Redesigning a nanobody against RelE

The target is RelE, the mRNA-degrading endonuclease of a RelBE toxin-antitoxin system from Cohnella.

Target sequence: MYSVRFSSKRVEKEVKCLEKKDRVIAEAVFEELMKEPRPAKYQYEQLLCNSVVKKLKAGRVRIFYMINENLKEIVVGRVCYRTSNTYQCEPSSWFRGVVA

Starting nanobody, numbered sequentially along the chain: QVQLQESGGGLVQAGGSLRLSCVASGRPLSLFANVWFRQAPGKERKFVAAIENRDLKYAESVKGRFTISRDNAKNTVHLQMNSLKPEDTAVYYCHSEGIFTGVEYWGKGTQVTVSS

Structure prediction before any mutation:
């Protein structure tokens, strides 16, 4: 079973800023990722600019995360509502301070 | 549905140590703020220590003596209590609050008695 952590307090605030129904959805996604880091239940894709960052779609919620296979750890770097793809190519800032 | 179960309480002489454990079933404690409270007879329930993500907090009366930790693999929160004093005598409660949803769960409590 994988652990889930957040790359910074910013990510926790991003989840808390969702509407209540969407916070419940995000929590369910985090629990699923602990069981299966590449879940079939959700649509996900690789970012064009960063092959290690996964984008997961759950309704209107988007969750960006990395998988550390050695530590069996999921690091969540961004949570937001659906946005344009043009602003998704700064994953280094989302995961600043994360040990590779 | 989460069930919290405390263990590790008992009778100990002043200056001694105890390690409390709170095992959770149903949901991972890493998504919760995990808190120990205590309640002495006839007194209000008081905060002891908390762990949320990687942030730790302690009541002033227990700083340097108590250590809270979490074992995510065992879904367990611990409270290591050292240098125990008679005023630490209380029922200790495990409490978990969803970081994002605010859903709360309480354990049934475990008695700690420190004799002089």
């Amino acid at each position: 079973m994988y652990s889930v952590r957040f790359s910074s307090k910013r990510v926790e605030k991003e989840v808390k800023c969702l509407e209540k129904k969407d916070r419940v959805i995000a929590e369910a996604v985090f629990e699923e990722l602990m069981k299966e880091p590449r879940p079939a239940k959700y649509q996900y894709e690789q970012l064009l600019c960063n092959s290690v960052v996964k984008k997961l779609k759950a309704g209107r919620v988007r969750i960006f995360y990395m998988i550390n296979e050695n530590l069996k750890e999921i690091v969540v770097g961004r949570v937001c509502y659906r946005t344009s793809n043009t602003y998704q190519c700064e994953p280094s800032s989302w995961f600043r301070g994360v040990v590779a | 549905q989460v069930q919290l179960q405390e263990s590790g309480g008992g009778l100990v002489q002043a200056g001694g140590s105890l390690r409390l454990s709170c095992v959770a079933s149903g949901r991972p404690l890493s998504l919760f703020a995990n808190v120990w409270f205590r309640q002495a007879p006839g007194k209000e329930r008081k905060f002891v220590a908390a762990i949320e993500n990687r942030d730790l907090k302690y009541a002033e009366s227990v700083k340097g003596r108590f250590t809270i930790s979490r074992d995510n693999a065992k879904n367990t929160v611990h409270l290591q209590m050292n240098s125990l004093k008679p005023e630490d005598t209380a029922v200790y409660y495990c409490h978990s609050e969803g970081i994002f949803t605010g859903v709360e769960y309480w354990g049934k409590g475990t008695q700690v008695t420190v004799s002089s």

All structures here are computer models, and every effect on binding is predicted from them rather than measured.

1. Problem: The binder's Arg27, in CDR1, forms salt bridges with the target's Glu27 and Glu31. Does the Arg27→Trp variant hold on to the target more tightly? Solution: Seemingly not; its predicted grip loosens, and no reliable pose emerges. A neutral indole cannot supply the charge that probably suits these two carboxylates. The starting design remains the template.

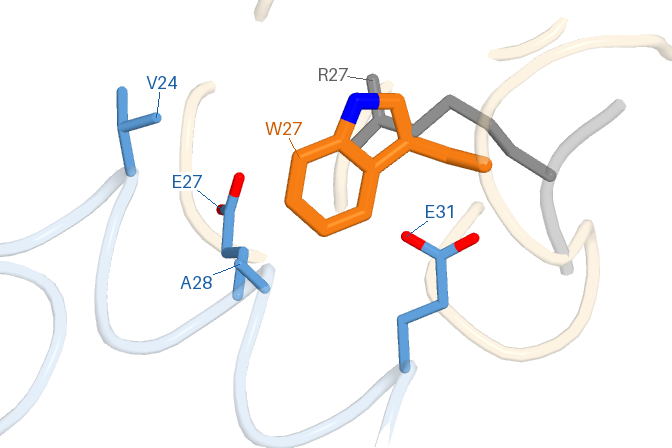
Arg27→Trp near the target's Glu27 and Glu31, with the old side chain gray, the new one orange and target residues blue. Here and below, any dashes link polar atoms that lie close in one sampled model; only those that persist from model to model count as bonds in the text.

2. Problem: Thr101, in the binder's CDR3, rests against the target's Val24 and Glu27 and hydrogen-bonds to the latter. Does Thr101→Glu confer improved recognition of the target? Solution: No, predicted recognition worsens, and the binder's placement becomes uncertain. Swapping a hydroxyl donor for a carboxylate likely turns a hydrogen bond into repulsion. Threonine stays.

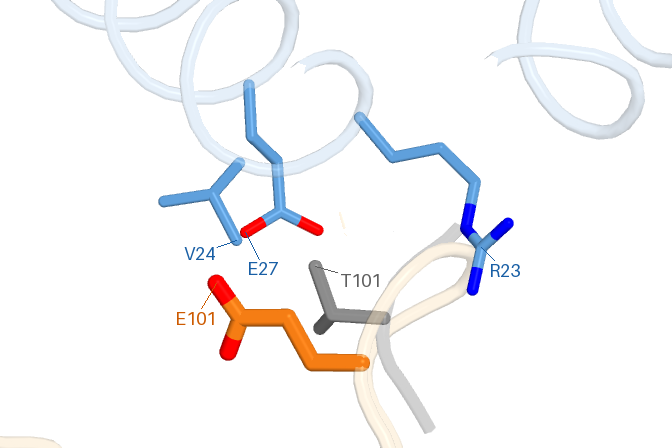
Thr101→Glu laid onto the template's pose, beside the target's Arg23, Val24 and Glu27.

3. Problem: The binder's Phe100, in CDR3, contacts the target's Phe6, Glu12, Val15, Lys16 and Phe30, with a backbone hydrogen bond to Arg23. Is the interaction likely to be reinforced by Phe100→Leu? Solution: No, the model suggests it is undermined, and finds no convincing arrangement. Leucine is hydrophobic too, but probably cannot fill this site as a flat ring does. The template is unchanged.

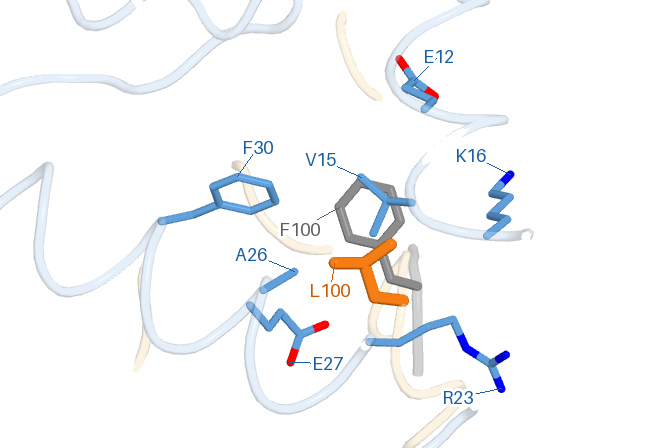
Phe100→Leu laid onto the template's pose, among the target's Glu12, Val15, Lys16, Arg23 and Phe30.

4. Problem: The binder's Leu31, in CDR1, lies against the target's Phe30, Glu31 and Met34. In CDR3, Ile99 only grazes target Glu12 and Lys16, next to the well-surrounded Phe100. What happens to binding if we go with Leu31→Trp, Ile99→Pro and Phe100→Tyr? Solution: Predicted binding gets weaker, with no dependable pose, so none is kept. Extra bulk, a stiffened loop or a buried hydroxyl could each be responsible.

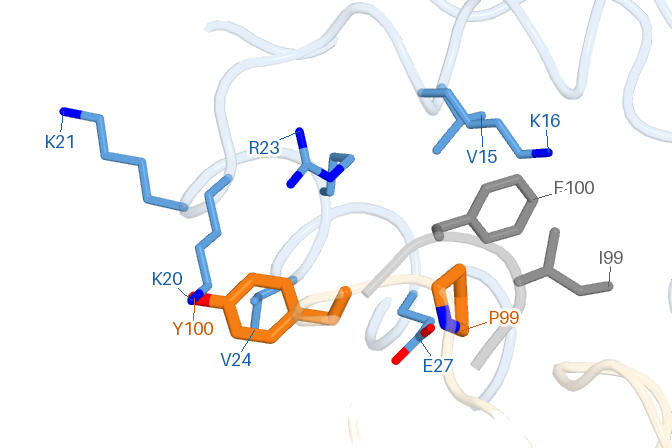
Ile99→Pro and Phe100→Tyr laid onto the template's pose, near the target's Val15, Lys16, Arg23 and Glu27.

5. Problem: The binder's Leu31 covers the target's Phe30, Glu31 and Met34. Does a variant with only Leu31→Val hold on more tightly? Solution: Seemingly not; its modelled grip loosens and its position is unresolved. Valine is one carbon shorter and branches nearer the backbone, so it may fall short of this largely hydrophobic patch. Leucine stays.

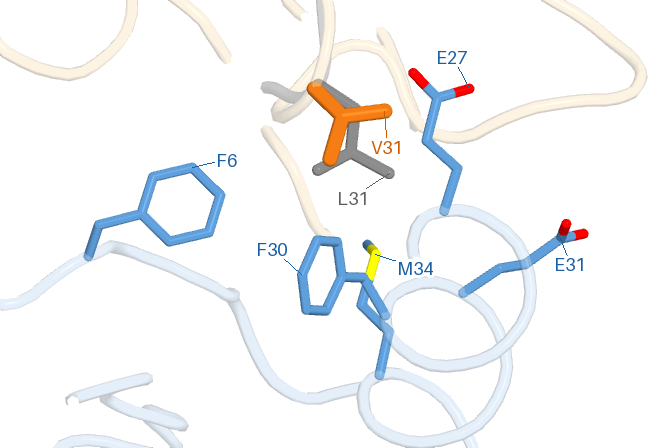
Leu31→Val beside the target's Phe6, Phe30, Glu31 and Met34.

6. Problem: The binder's Arg27 pairs with the target's Glu27 and Glu31. Does Arg27→Ile confer improved recognition? Solution: No, computed recognition worsens, without a trustworthy complex. Two very differently shaped hydrophobic residues have now fared poorly here, which points to the lost salt bridges as the cause. The template keeps arginine.

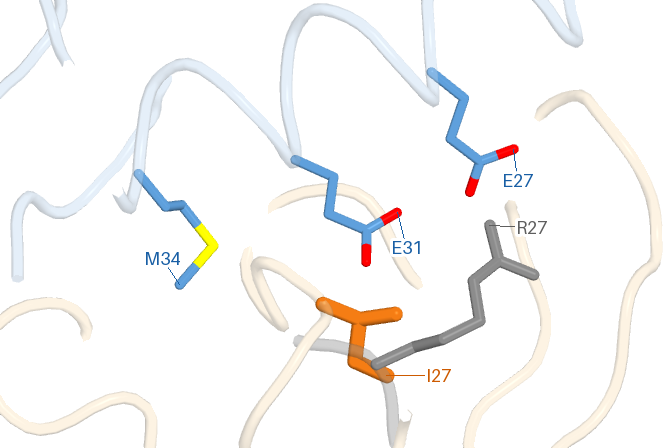
Arg27→Ile near the target's Glu27, Glu31 and Met34.

7. Problem: The binder's Ile99 makes only glancing contact with the target's Glu12 and Lys16. Is the interaction likely to be reinforced by Ile99→Gln? Solution: Yes, it is predicted to be reinforced. Gln99 hydrogen-bonds to target Glu12, and an amide plausibly suits this charged spot better than a hydrocarbon. The binder's Phe100 also gains packing against target Arg23, while its Glu52 no longer crowds the like-charged Glu12. This variant becomes the template.

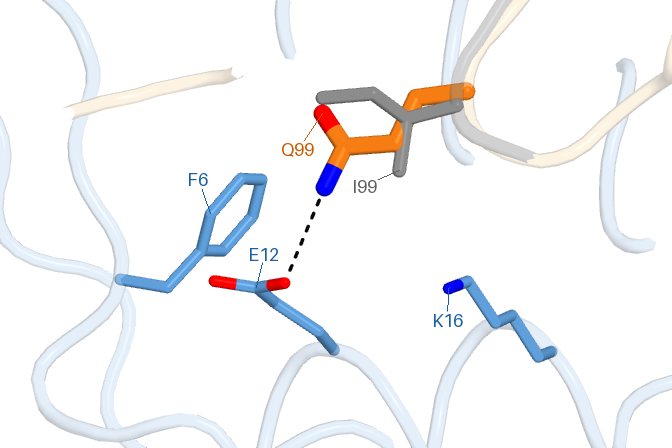
Ile99→Gln with the target's Phe6, Glu12 and Lys16.

8. Problem: The binder's Arg27 pairs with target Glu27 and Glu31. In CDR2, Asn53 hydrogen-bonds to target Glu12, and Asp55 forms a salt bridge with target Lys9. What happens to binding if we go with Arg27→Lys, Asn53→Asp and Asp55→Val? Solution: Predicted binding gets much weaker, and no clear pose remains. Lysine retains the charge, but Asp53 may repel Glu12 and valine cannot pair with Lys9. The effects cannot be separated, and all three changes are dropped.

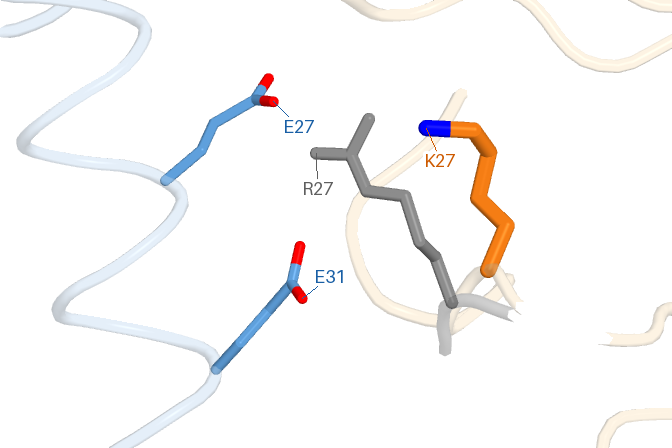
Arg27→Lys laid onto the template's pose, facing the target's Glu27 and Glu31.

9. Problem: The binder's Asp55 pairs with the target's Lys9. Does the Asp55→Met variant hold on more tightly? Solution: Seemingly not; its predicted grip loosens sharply, and the model cannot place it with confidence. Losing the negative charge is a likely cause, and one shared with the previous variant's valine. Aspartate stays.

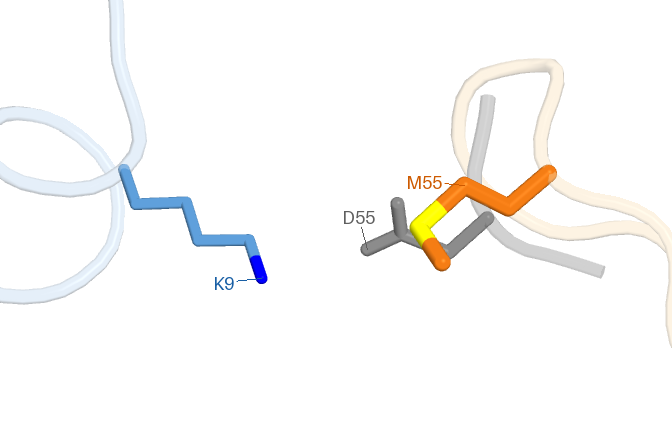
Asp55→Met beside the target's Lys9.

10. Problem: Leu56, in the binder's CDR2, has no consistent contact with the target. Does Leu56→Ile confer improved recognition? Solution: No; predicted recognition is essentially unaffected. Isoleucine makes no lasting contact either, so the target presumably has little chance to distinguish the isomers. The template keeps leucine.

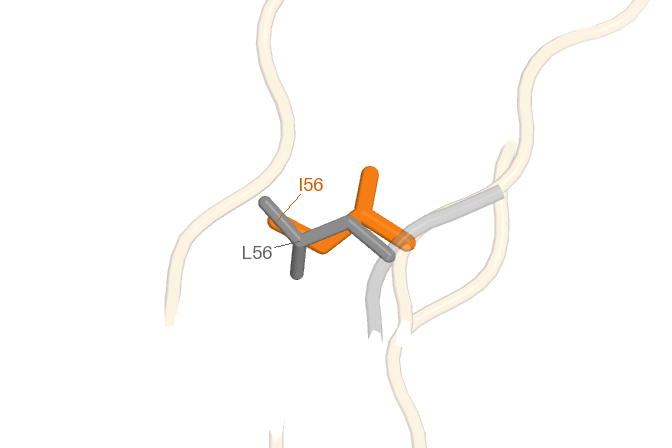
Leu56→Ile, with no target residue close enough to be drawn.

11. Problem: The binder's Gly26, in CDR1, has no regular target partner. Its Asn53 hydrogen-bonds to target Glu12, and its Arg54 pairs with target Glu73 but sits near the like-charged Arg5. Is the interaction likely to be reinforced by Gly26→Glu, Asn53→Gly and Arg54→Glu? Solution: Yes, the model expects reinforcement, and the pose shifts. Glu26 forms a salt bridge with target Lys35, though close to target Glu31, while Gly53 and Glu54 make no steady contact. The binder's Pro28 gains target Val4 and Phe30, and its Ser30 hydrogen-bonds to Val4's backbone. Its Arg27 loses target Glu31, and its Leu31 leaves Glu31 and Met34. The new contacts and relief from Arg5 may outweigh the losses, but no single change can be credited. All three enter the template.

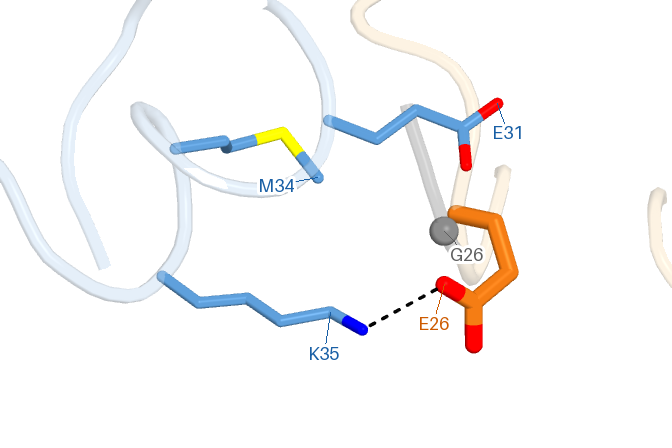
Gly26→Glu near the target's Glu31, Met34 and Lys35, with the old binder laid onto the new pose.

12. Problem: The binder's Ser30, in CDR1, hydrogen-bonds to the backbone of target Val4. Phe100 now touches target Phe6, Glu12, Val15, Lys16 and Glu27, while Thr101 meets target Arg23, Val24 and Glu27. What happens to binding if we go with Ser30→Asp, Phe100→Leu and Thr101→Tyr? Solution: Predicted binding gets far weaker, with no settled pose. Leu100 already fared poorly alone, and replacing two small hydroxyl side chains may add to the cost. The template stands.

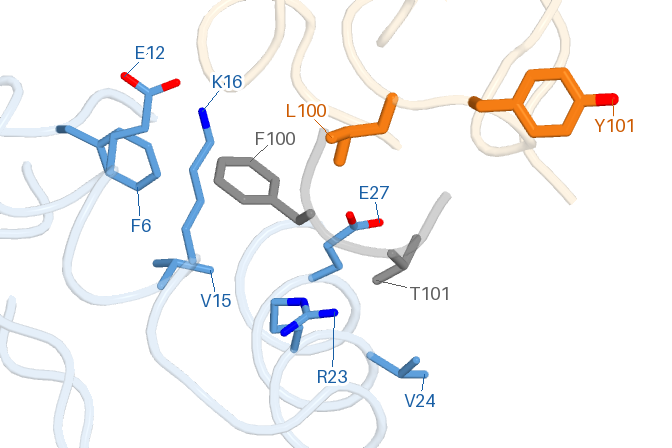
Phe100→Leu and Thr101→Tyr laid onto the template's pose, near the target's Phe6, Val15, Arg23, Val24 and Glu27.

13. Problem: The binder's Pro28, in CDR1, nestles against target Val4, Phe30 and Glu31. In CDR2, Glu52 is again near the like-charged target Glu12, and Asp55 pairs with target Lys9. Does a variant with Pro28→Ser, Glu52→Asp and Asp55→Tyr hold on more tightly? Solution: Seemingly not; its computed grip loosens greatly, leaving the pose in doubt. Losing proline's packing or the charge at 55 could explain this, though neither is isolated here. None is carried forward.

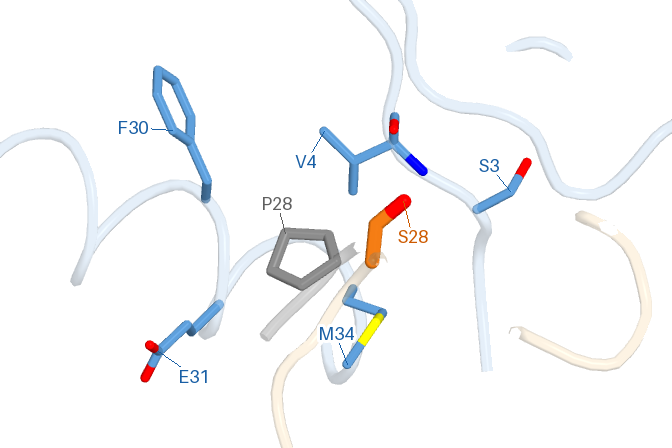
Pro28→Ser laid onto the template's pose, by the target's Val4, Phe30, Glu31 and Met34.

14. Problem: The binder's Ser30 hydrogen-bonds to the backbone of the target's Val4, on a strand. Does Ser30→Ile confer improved recognition? Solution: No, predicted recognition worsens greatly, and no credible complex appears. Isoleucine has no hydroxyl, and its branched bulk probably obstructs a close approach to the strand. Serine stays.

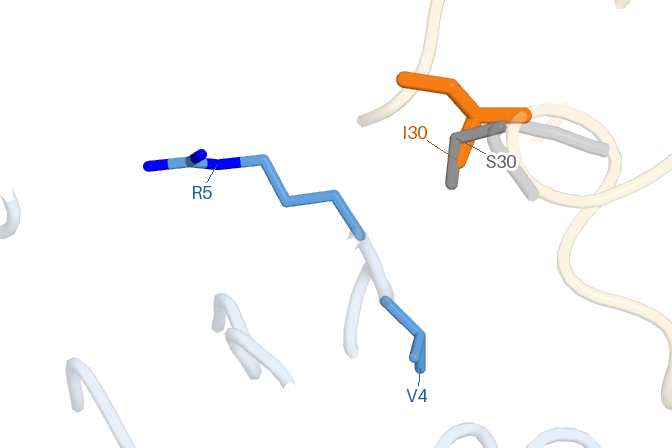
Ser30→Ile beside the target's Val4 and Arg5.

15. Problem: Gly98, in the binder's CDR3, makes no persistent target contact. Is the interaction likely to be reinforced by Gly98→Ser? Solution: Yes, and the predicted gain is large. Ser98 hydrogen-bonds to target Glu27. The binder's Gln99 recovers its bond to target Glu12, which had lapsed, while its Phe100 stops packing against Glu27. A small hydroxyl likely satisfies the carboxylate without crowding, and replacing glycine may steady the loop. This variant is the new template.

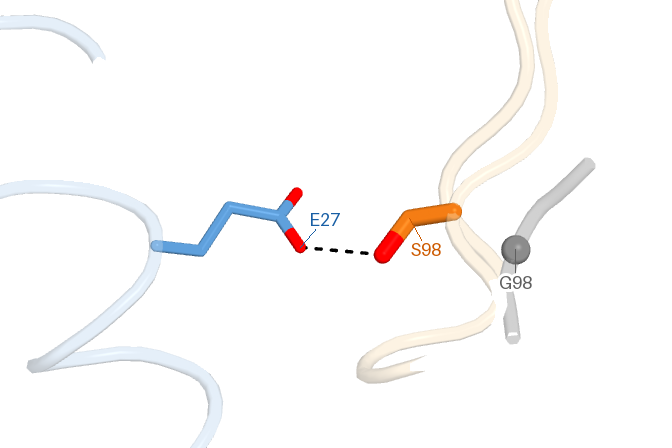
Gly98→Ser with the target's Glu27.

16. Problem: The binder's Glu26 pairs with target Lys35, and its Leu31 now lies against target Val4, Arg5, Phe6 and Phe30. Its Gln99 hydrogen-bonds to target Glu12 and touches Lys16. What happens to binding if we go with Glu26→Gly, Leu31→Phe and Gln99→Ile? Solution: Predicted binding gets much weaker, and the pose is unreliable. The two reversions remove polar partners, and phenylalanine may overfill leucine's site, but their shares are unknown. The template is retained.

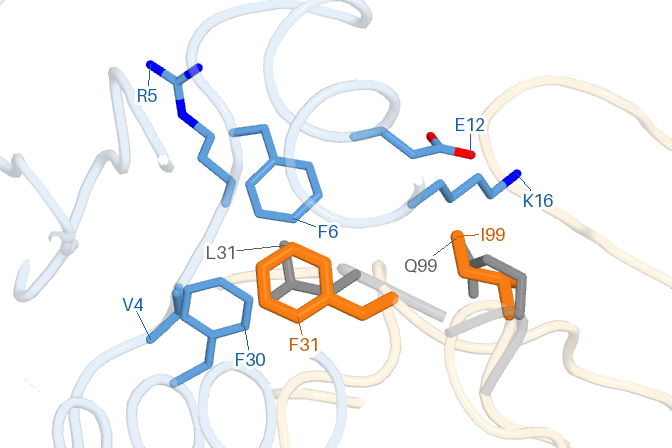
Leu31→Phe and Gln99→Ile among the target's Val4, Arg5, Phe6, Glu12, Lys16 and Phe30.

17. Problem: The binder's Pro28 touches target Val4, Phe30, Glu31 and Met34; Leu31 meets target Val4, Arg5, Phe6 and Phe30; and Phe100 contacts target Phe6, Glu12, Val15, Lys16 and Arg23. Does a variant with Pro28→Ile, Leu31→Ile and Phe100→Ile hold on more tightly? Solution: Seemingly not; its predicted grip loosens drastically, with no well-defined placement. All three positions remain hydrophobic, suggesting that shape matters at one or more of them. The changes are discarded.

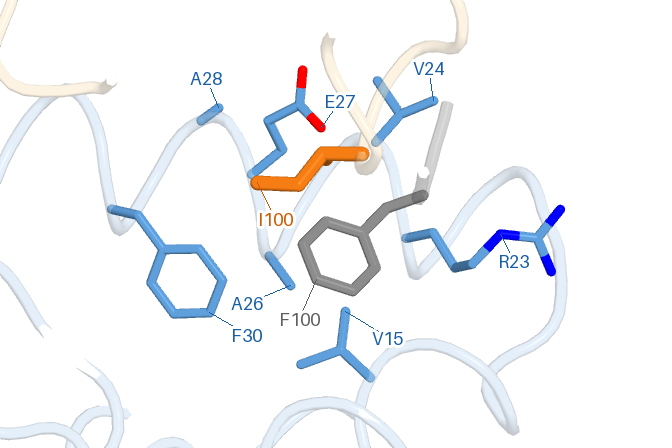
Phe100→Ile laid onto the template's pose, near the target's Val15, Arg23, Val24, Glu27 and Phe30.

The best design overall is variant 15, carrying Gly26→Glu, Asn53→Gly, Arg54→Glu, Gly98→Ser and Ile99→Gln. It is predicted to bind far better than the start, through a confidently modelled interface.

Final sequence: QVQLQESGGGLVQAGGSLRLSCVASERPLSLFANVWFRQAPGKERKFVAAIEGEDLKYAESVKGRFTISRDNAKNTVHLQMNSLKPEDTAVYYCHSESQFTGVEYWGKGTQVTVSS

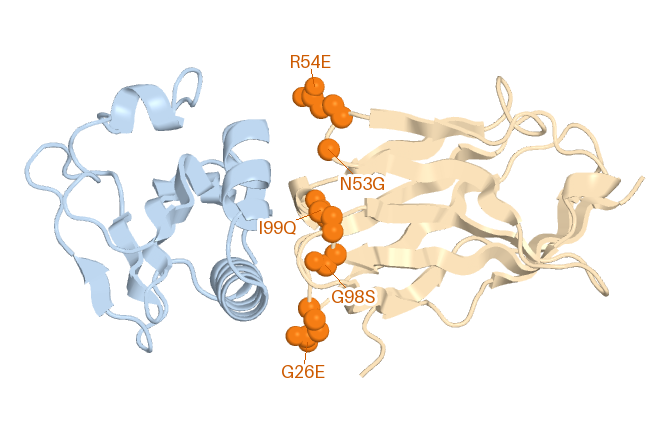
The whole final complex, with the target pale blue, the binder pale orange and side chains that differ from the start as orange spheres.

Against RelE, the predictions favor a hydrophobic center of well-fitted shapes, supplied by CDR1 and CDR3. The binder's Phe100 sits by the target's Phe6 and Val15, while its Pro28 and Leu31 cover target Val4 and Phe30. Around this center they favor matched polar partners. The target's Glu27 receives a positive charge from binder Arg27 and hydrogen bonds from the small hydroxyls of Ser98 and Thr101. The binder's Gln99 offers an amide to target Glu12, and its Ser30 reaches the backbone of target Val4. Binder Glu26 pairs with target Lys35, though its benefit was never isolated. Aspartate is also favored at binder position 55, even though its bridge to target Lys9 is not a steady contact in the final model.

The predictions discourage smaller side chains at binder positions 31 and 100, hydrophobic replacements at 27, 30 and 55, and a negative charge at 101, facing the target's Glu27. The clearest predicted gains from single changes come from giving little-used CDR3 positions a neutral hydrogen-bond donor for a nearby target glutamate.